# Reshaping a minibinder against an XRE family transcriptional regulator

The target is an XRE family transcriptional regulator from Micromonosporaceae, with this sequence: MDTYPTTPQMAFAQFVRQAVDDAREQHGWTVGDIAHHTGVSRSTLFRWLAGDWQRYPELAKVRSLCATLGLSIAAAIRPLAMPNAAVTPRALAEVEADIGTIRRRLLDDAVPAADKRQIRELLRRLAGRDLPVEAPSPSTTGSGVSPPSPSQAGASRR

The starting design is an 88-residue helical minibinder: RRRRRRRLREEEKEELKEMIASRLAYIARYIGFTDEDRRIVRFFIEQLRDALDDDDDDDDDDEILEVLRVMAEYLEEKIRAAKAARRR

Structure prediction before any mutation:
Amino acid sequence: MDTYPTTPQMAFAQFVRQAVDDAREQHGWTVGDIAHHTGVSRSTLFRWLAGDWQRYPELAKVRSLCATLGLSIAAAIRPLAMPNAAVTPRALAEVEADIGTIRRRLLDDAVPAADKRQIRELLRRLAGRDLPVEAPSPSTTGSGVSPPSPSQAGASRR
Amino acid sequence: RRRRRRRLREEEKEELKEMIASRLAYIARYIGFTDEDRRIVRFFIEQLRDALDDDDDDDDDDEILEVLRVMAEYLEEKIRAAKAARRR
Repeated sequence: MDTYPTTPQMAFAQFVRQAVDDAREQHGWTVGDIAHHTGVSRSTLFRWLAGDWQRYPELAKVRSLCATLGLSIAAAIRPLAMPNAAVTPRALAEVEADIGTIRRRLLDDAVPAADKRQIRELLRRLAGRDLPVEAPSPSTTGSGVSPPSPSQAGASRR
Repeated sequence: RRRRRRRLREEEKEELKEMIASRLAYIARYIGFTDEDRRIVRFFIEQLRDALDDDDDDDDDDEILEVLRVMAEYLEEKIRAAKAARRR
């Protein structure tokens, strides 16, 4: 009989339940004590335990739980990162392309400083507000907005 | 005051990006990425993309910063575990 959790919500709830059980066994802490020591509210902890969230848990709170209870951050992230069929194919393809770019740069046995700069630039672009668009022409003086059709250039004047 | 705090956040954000790039390079060169590692990196990229979709929200900068911190800690933990395994 397969008992695998099927959603990130269920898998993360199992992680949090184990963390709560361990804190009770090691420290005698209630959920209220955990909330006091981690800064994660009791209502947030109960929502995590119930799998009752639609937006992913705030990673700052997950980090605080792990640091306070001496838990691995990797163990907490693993259930959150499980495959989720709700992701649209287009969004997934965009993420896979970014990962492919990072992976190609990182699989080189030698990672020179220029490659580190390129990876930093990719991360900066993904974390910044200016999402990458297709690279513009070397100059904006080329065809303007429209493609290089002469009749479209006349139409844009209209 | 507020401008000074935002400048410090931007500096920390850049430091974290450089730290993440360095740790990714180390893993690629000396350890290797598993399929699980790829899923976890994808998760972090998705979290960063989700934070970027919110317009004009000061919480976006804090959310991005926290995603970068957690990613850096994850990568450090992986490197530390690999080094511990080698000391045998």

The site combines a hydrophobic patch around target Y56, L59, I73, I77, L80 and A81, edged by R63 and R78, with a second surface running from V95 toward I119. Binder helices 2 and 3 cover the patch, while helices 1 and 2 meet the second surface. All structures here are computed, and each outcome is inferred from predicted complexes rather than measured.

## Round 1: A25T, R42P, R49T, L52F

In our computational screen, A25T, R42P, R49T and L52F together are predicted to weaken binding. The binder shifts, losing its contacts from position 25 to target V111 and from 42 to V95. T49 only grazes I102, where arginine formed salt bridges with E94 and D98. F52 finds target L106 and K116, but lost charge pairing and a proline within helix 2 plausibly outweigh that.

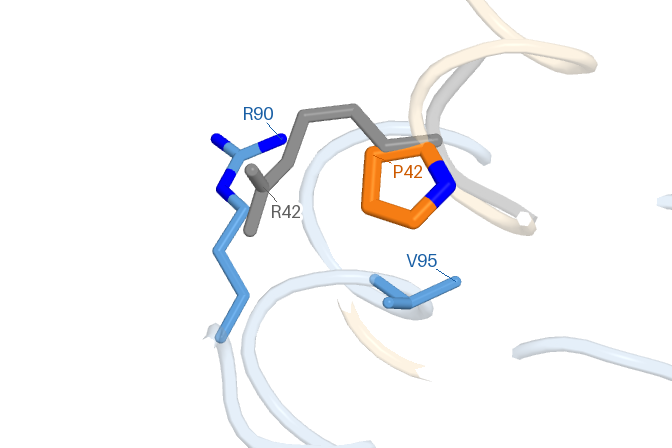
R42P near target R90 and V95, with the old binder laid onto the new pose; the old side chain is gray, the new one orange and target residues blue. Throughout, dashed lines are the polar contacts of just the one model drawn; only those that persist from model to model count as bonds in the text.

## Round 2: I20F, R49W, D60Y, E63Q

Under I20F, R49W, D60Y and E63Q, predicted affinity goes down. The pose moves, and W49 lies against target D98 and I102 but cannot replace arginine's salt bridges. The other positions have no stable contact before or after. Losing R49 is a suspect again, though neither round isolates it.

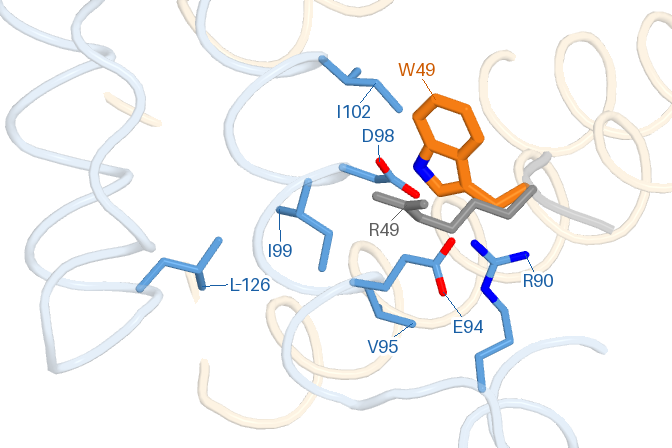
R49W among target residues including E94, D98 and I102.

## Round 3: L24M

Per the model, L24M probably does not alter affinity. Leucine rested on target I119; methionine only brushes I119 and L122. As the binder shifts, its R29 pairs with target D115 and its I45 meets D98, perhaps offsetting the looser packing. The starting design stays.

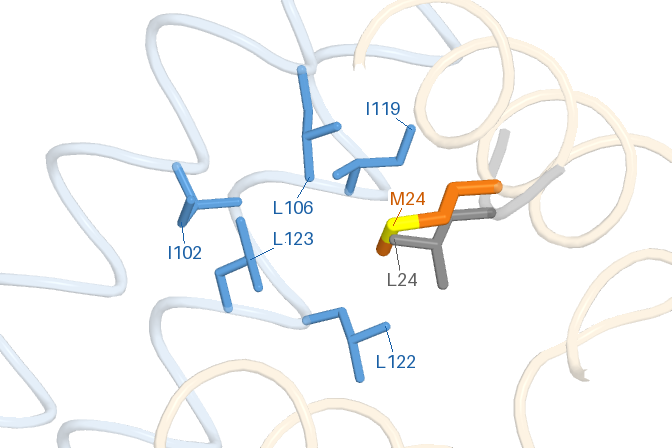
L24M beside target L106, I119, L122 and L123.

## Round 4: A28G, I45F, Q47R, L48H

In the screen, A28G, I45F, Q47R and L48H are predicted to leave binding about unchanged. F45 gives up target I99 for a glancing contact with I102, R47 keeps Y56, and positions 28 and 48 still have no stable partner. The shifted pose also loses binder R49's bridge to E94. Gains and losses could be cancelling, and the set is not kept.

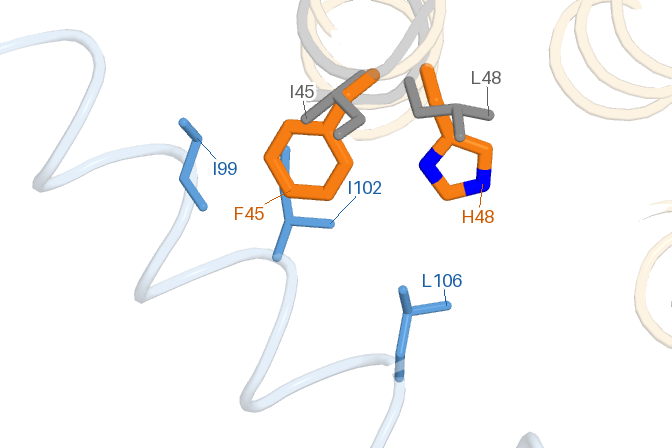
I45F and L48H near target I99, I102 and L106, with the old binder laid onto the new pose.

## Round 5: F44Y

Under F44Y, predicted affinity drops sharply. Binder F44 sat against target L59 and I77, and with tyrosine the model finds no reliable placement for the binder. The only addition is a hydroxyl, so this hydrophobic spot likely lacks either room or a hydrogen-bond partner for it.

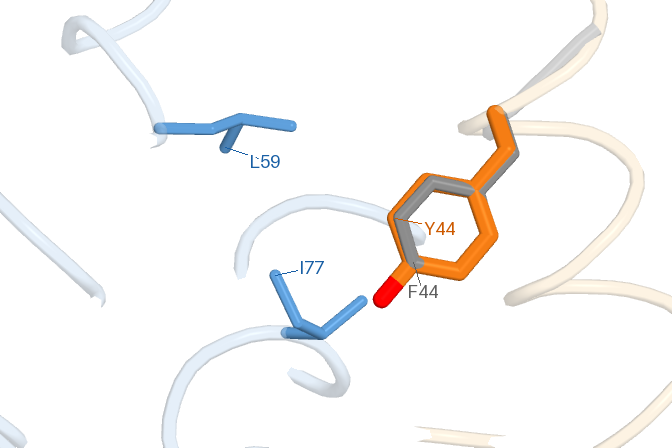
F44Y beside target L59 and I77, with the variant laid onto the earlier design's pose.

## Round 6: R39K, V41T, E46D, E73N

Per the model, R39K, V41T, E46D and E73N probably lower affinity greatly, leaving no trustworthy complex. Binder R39 had touched target P83 and E46 had touched V95, while V41 had no regular partner. Neutral asparagine cannot keep E73's salt bridge to target R63, which may matter, but blame cannot be assigned to one substitution.

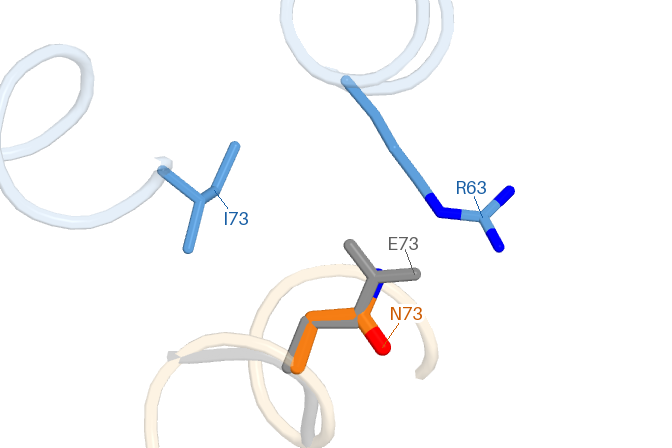
E73N near target R63 and I73, with the variant laid onto the earlier design's pose.

## Round 7: D56M

In the screen, D56M is predicted to make little difference to binding. Neither side chain at this binder loop position engages the target. The pose shifts and binder R49 loses target E94, so that particular bridge seems dispensable. The substitution is not retained.

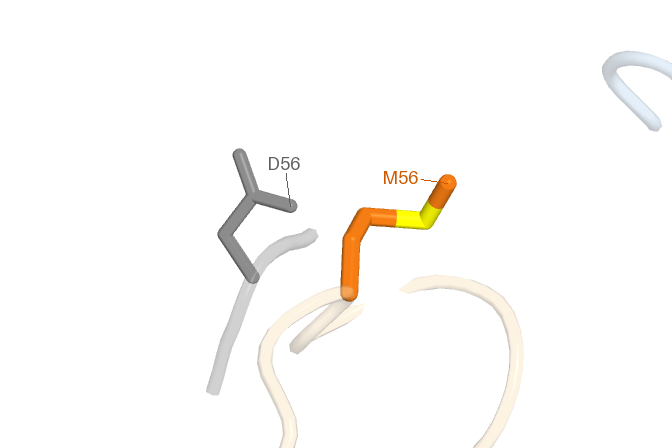
D56M, with the old binder laid onto the new pose and no target residue close enough to draw.

## Round 8: A25I, L52D, V70F, E77D

Under A25I, L52D, V70F and E77D, predicted affinity falls steeply, and the binder's position becomes uncertain. Binder V70 nestled among target L59, R63, I73 and I77, where phenylalanine may be too bulky. Aspartate may also be too short to preserve binder E77's hydrogen bonds to S72 and the I73 backbone. A25 had touched target V111, and L52 had no stable contact. No cause is isolated.

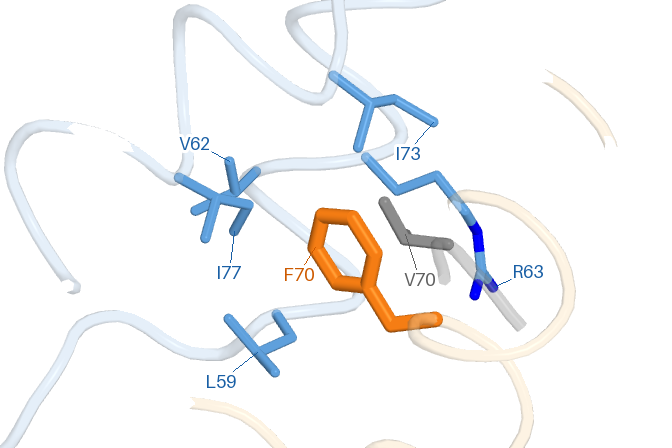
V70F among target L59, V62, R63, I73 and I77.

## Round 9: Q47R

Per the model, Q47R probably boosts affinity, and this becomes the best design so far. Both side chains lie against target Y56, so the contacts alone do not explain the gain. Arginine could make a cation–π interaction with the ring. Its companions in round 4 may have masked the benefit.

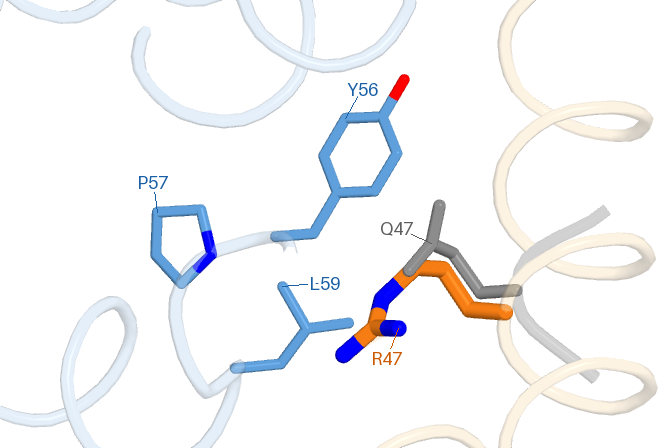
Q47R beside target Y56, P57 and L59.

## Round 10: I20L, L48Q, L52A, Y74L

In the screen, I20L, L48Q, L52A and Y74L are predicted to weaken binding severely, with no dependable pose. In the Q47R design, binder I20 and, lightly, L48 touch target L123, while L52 meets G128 and Y74 covers A74. Making some of these side chains smaller or polar plausibly erodes hydrophobic packing across both surfaces.

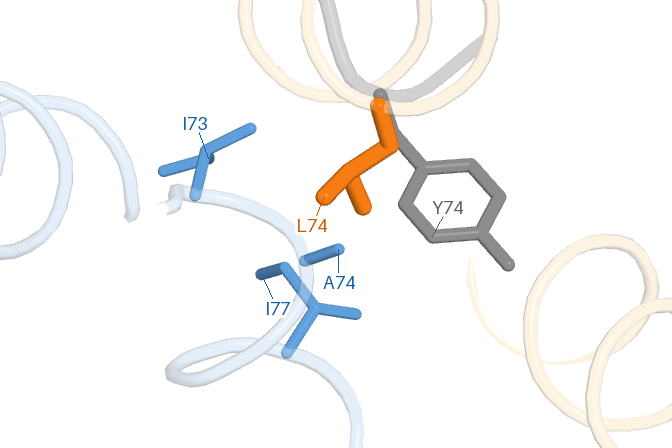
Y74L near target I73, A74 and I77, with the variant laid onto the earlier design's pose.

## Round 11: I40R, R42H, D54W, Y74L

Under I40R, R42H, D54W and Y74L, predicted affinity plunges, and the model cannot settle on a complex. Binder I40 contacted target I77 and R78, so arginine would bring positive charge beside both a hydrophobic residue and another arginine. R42 had touched V95 and paired with target E96, a bridge histidine is unlikely to maintain. D54 had no stable partner. Y74L recurs from the previous round but is never tested alone.

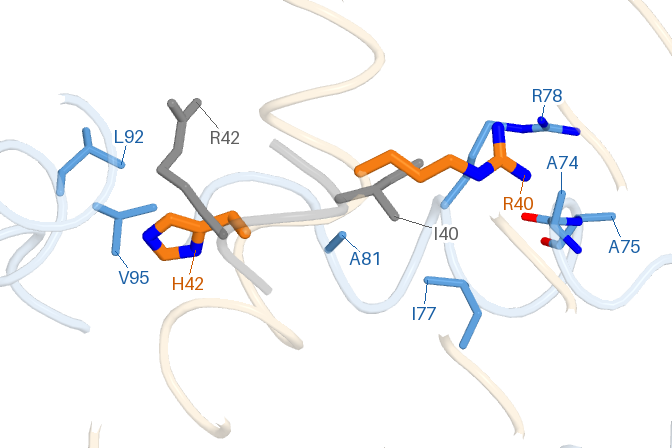
R42H and I40R near target I77, R78, A81 and V95, with the variant laid onto the earlier design's pose.

## Round 12: R69I

Per the model, R69I probably leaves affinity much as it is. Binder R69 has no consistent contact in the best design so far, whereas isoleucine leans on target R63. The added contact brings no evident benefit, and arginine stays.

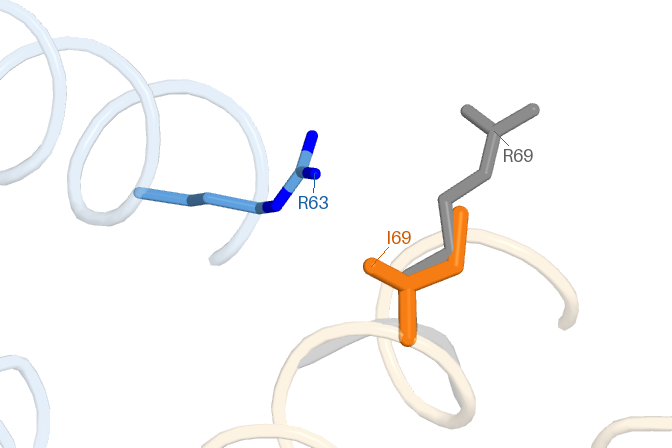
R69I beside target R63.

## Round 13: E18R, E73D, K78R, R88Q

In the screen, E18R, E73D, K78R and R88Q are predicted to strengthen binding, and all are carried forward. Binder R18 rests on target A110, where glutamate only skimmed R120. D73 keeps the salt bridge to R63 with less packing, and binder positions 78 and 88 still have no stable contact. In the adjusted pose, binder I45 reaches I102 and E77 gains a hydrogen bond to the target A74 backbone. Better seating may explain the gain, but no single substitution earns the credit.

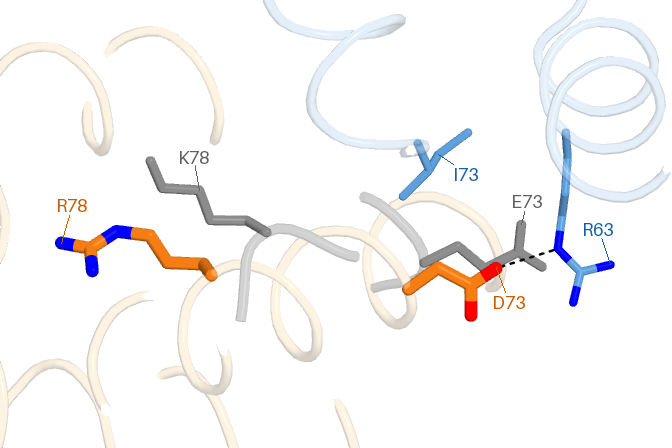
E73D and K78R, with target R63 and I73.

## Round 14: R38N, F43M, R47Q, E66R

Under R38N, F43M, R47Q and E66R, predicted affinity goes down by a large margin. N38 keeps target L126 but loses L131, and M43 keeps most of phenylalanine's hydrophobic partners but loses A81. Q47 touches Y56 and L59, and R66 still meets A60. The binder shifts, gaining a hydrogen bond from its R39 to the A81 backbone but losing the salt bridge its D54 now makes with target R55. Undoing round 9 probably contributes.

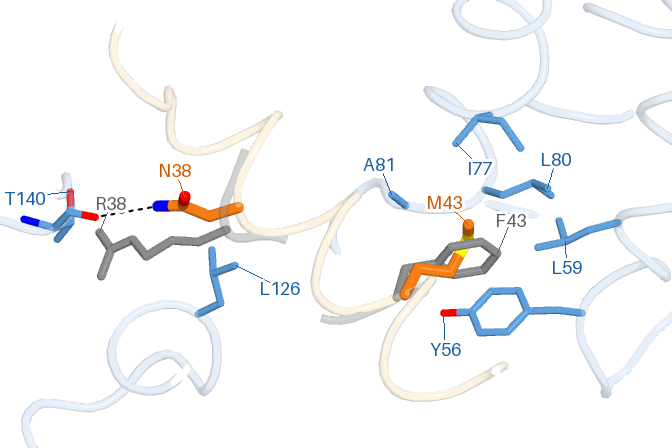
F43M and R38N with target residues including Y56, L59, I77, A81 and L126.

## Round 15: R47F

Per the model, R47F probably lowers affinity substantially. Phenylalanine contacts target Y56 and also L59, yet the pose moves and the bridge from binder D54 to target R55 again disappears. Since arginine fares better than both glutamine and phenylalanine, its charge or reach seems to count for more than extra hydrophobic contact.

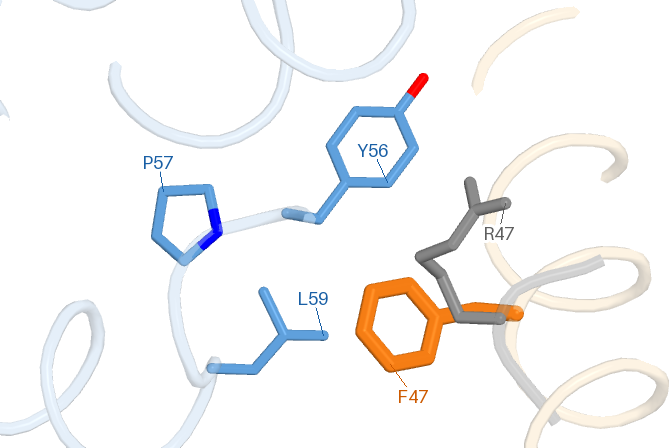
R47F beside target Y56, P57 and L59.

## Round 16: L16V

In the screen, L16V is predicted to leave binding essentially unchanged. The pose shifts, but neither side chain at this helix 1 position holds a target contact, and leucine is kept.

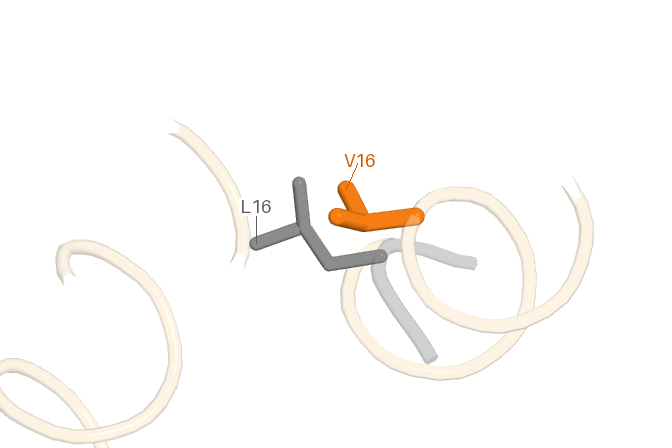
L16V, with no target residue close enough to draw.

## What this target wants from a binder

The best design overall comes from round 13 and carries E18R, Q47R, E73D, K78R and R88Q: RRRRRRRLREEEKEELKRMIASRLAYIARYIGFTDEDRRIVRFFIERLRDALDDDDDDDDDDEILEVLRVMADYLEERIRAAKAARRQ

Its interface is modelled with confidence, and it is predicted to bind far better than the starting design.

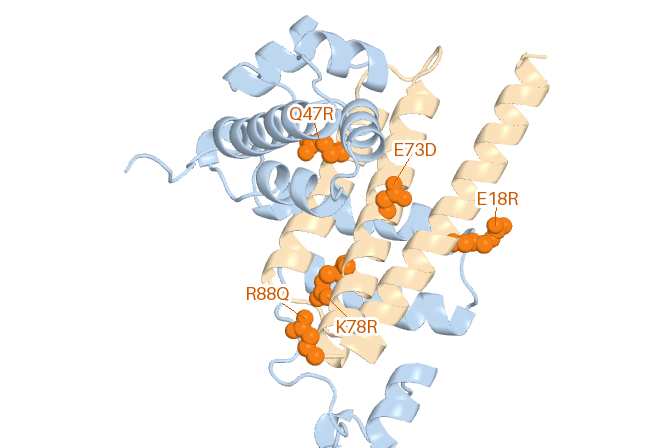
The final complex, with the target pale blue, the binder pale orange and side chains that differ from the start as orange spheres.

The predictions favor a hydrophobic center, with binder I40, F43, F44, V67 and V70 covering the patch around target L59 and I77, and Y74 over A74. Around it they favor arginine at 47 against target Y56, an acid at 73 facing R63, and glutamate at 77 hydrogen-bonding to S72 and the neighboring backbone. Binder E36, D54 and R49 pair with target R78, R55 and D98 respectively, while I45 on I102 and R38 on L126 and L131 hold the second surface.

The clearest things to avoid, each tested alone, are tyrosine at binder 44 and phenylalanine at 47. Evidence from combined substitutions also argues, less firmly, against charge at 40, proline at 42, bulk at 70, leucine at 74 and neutral residues at 49 or 73. The substitutions tried at binder 16, 24, 56 and 69 make little predicted difference.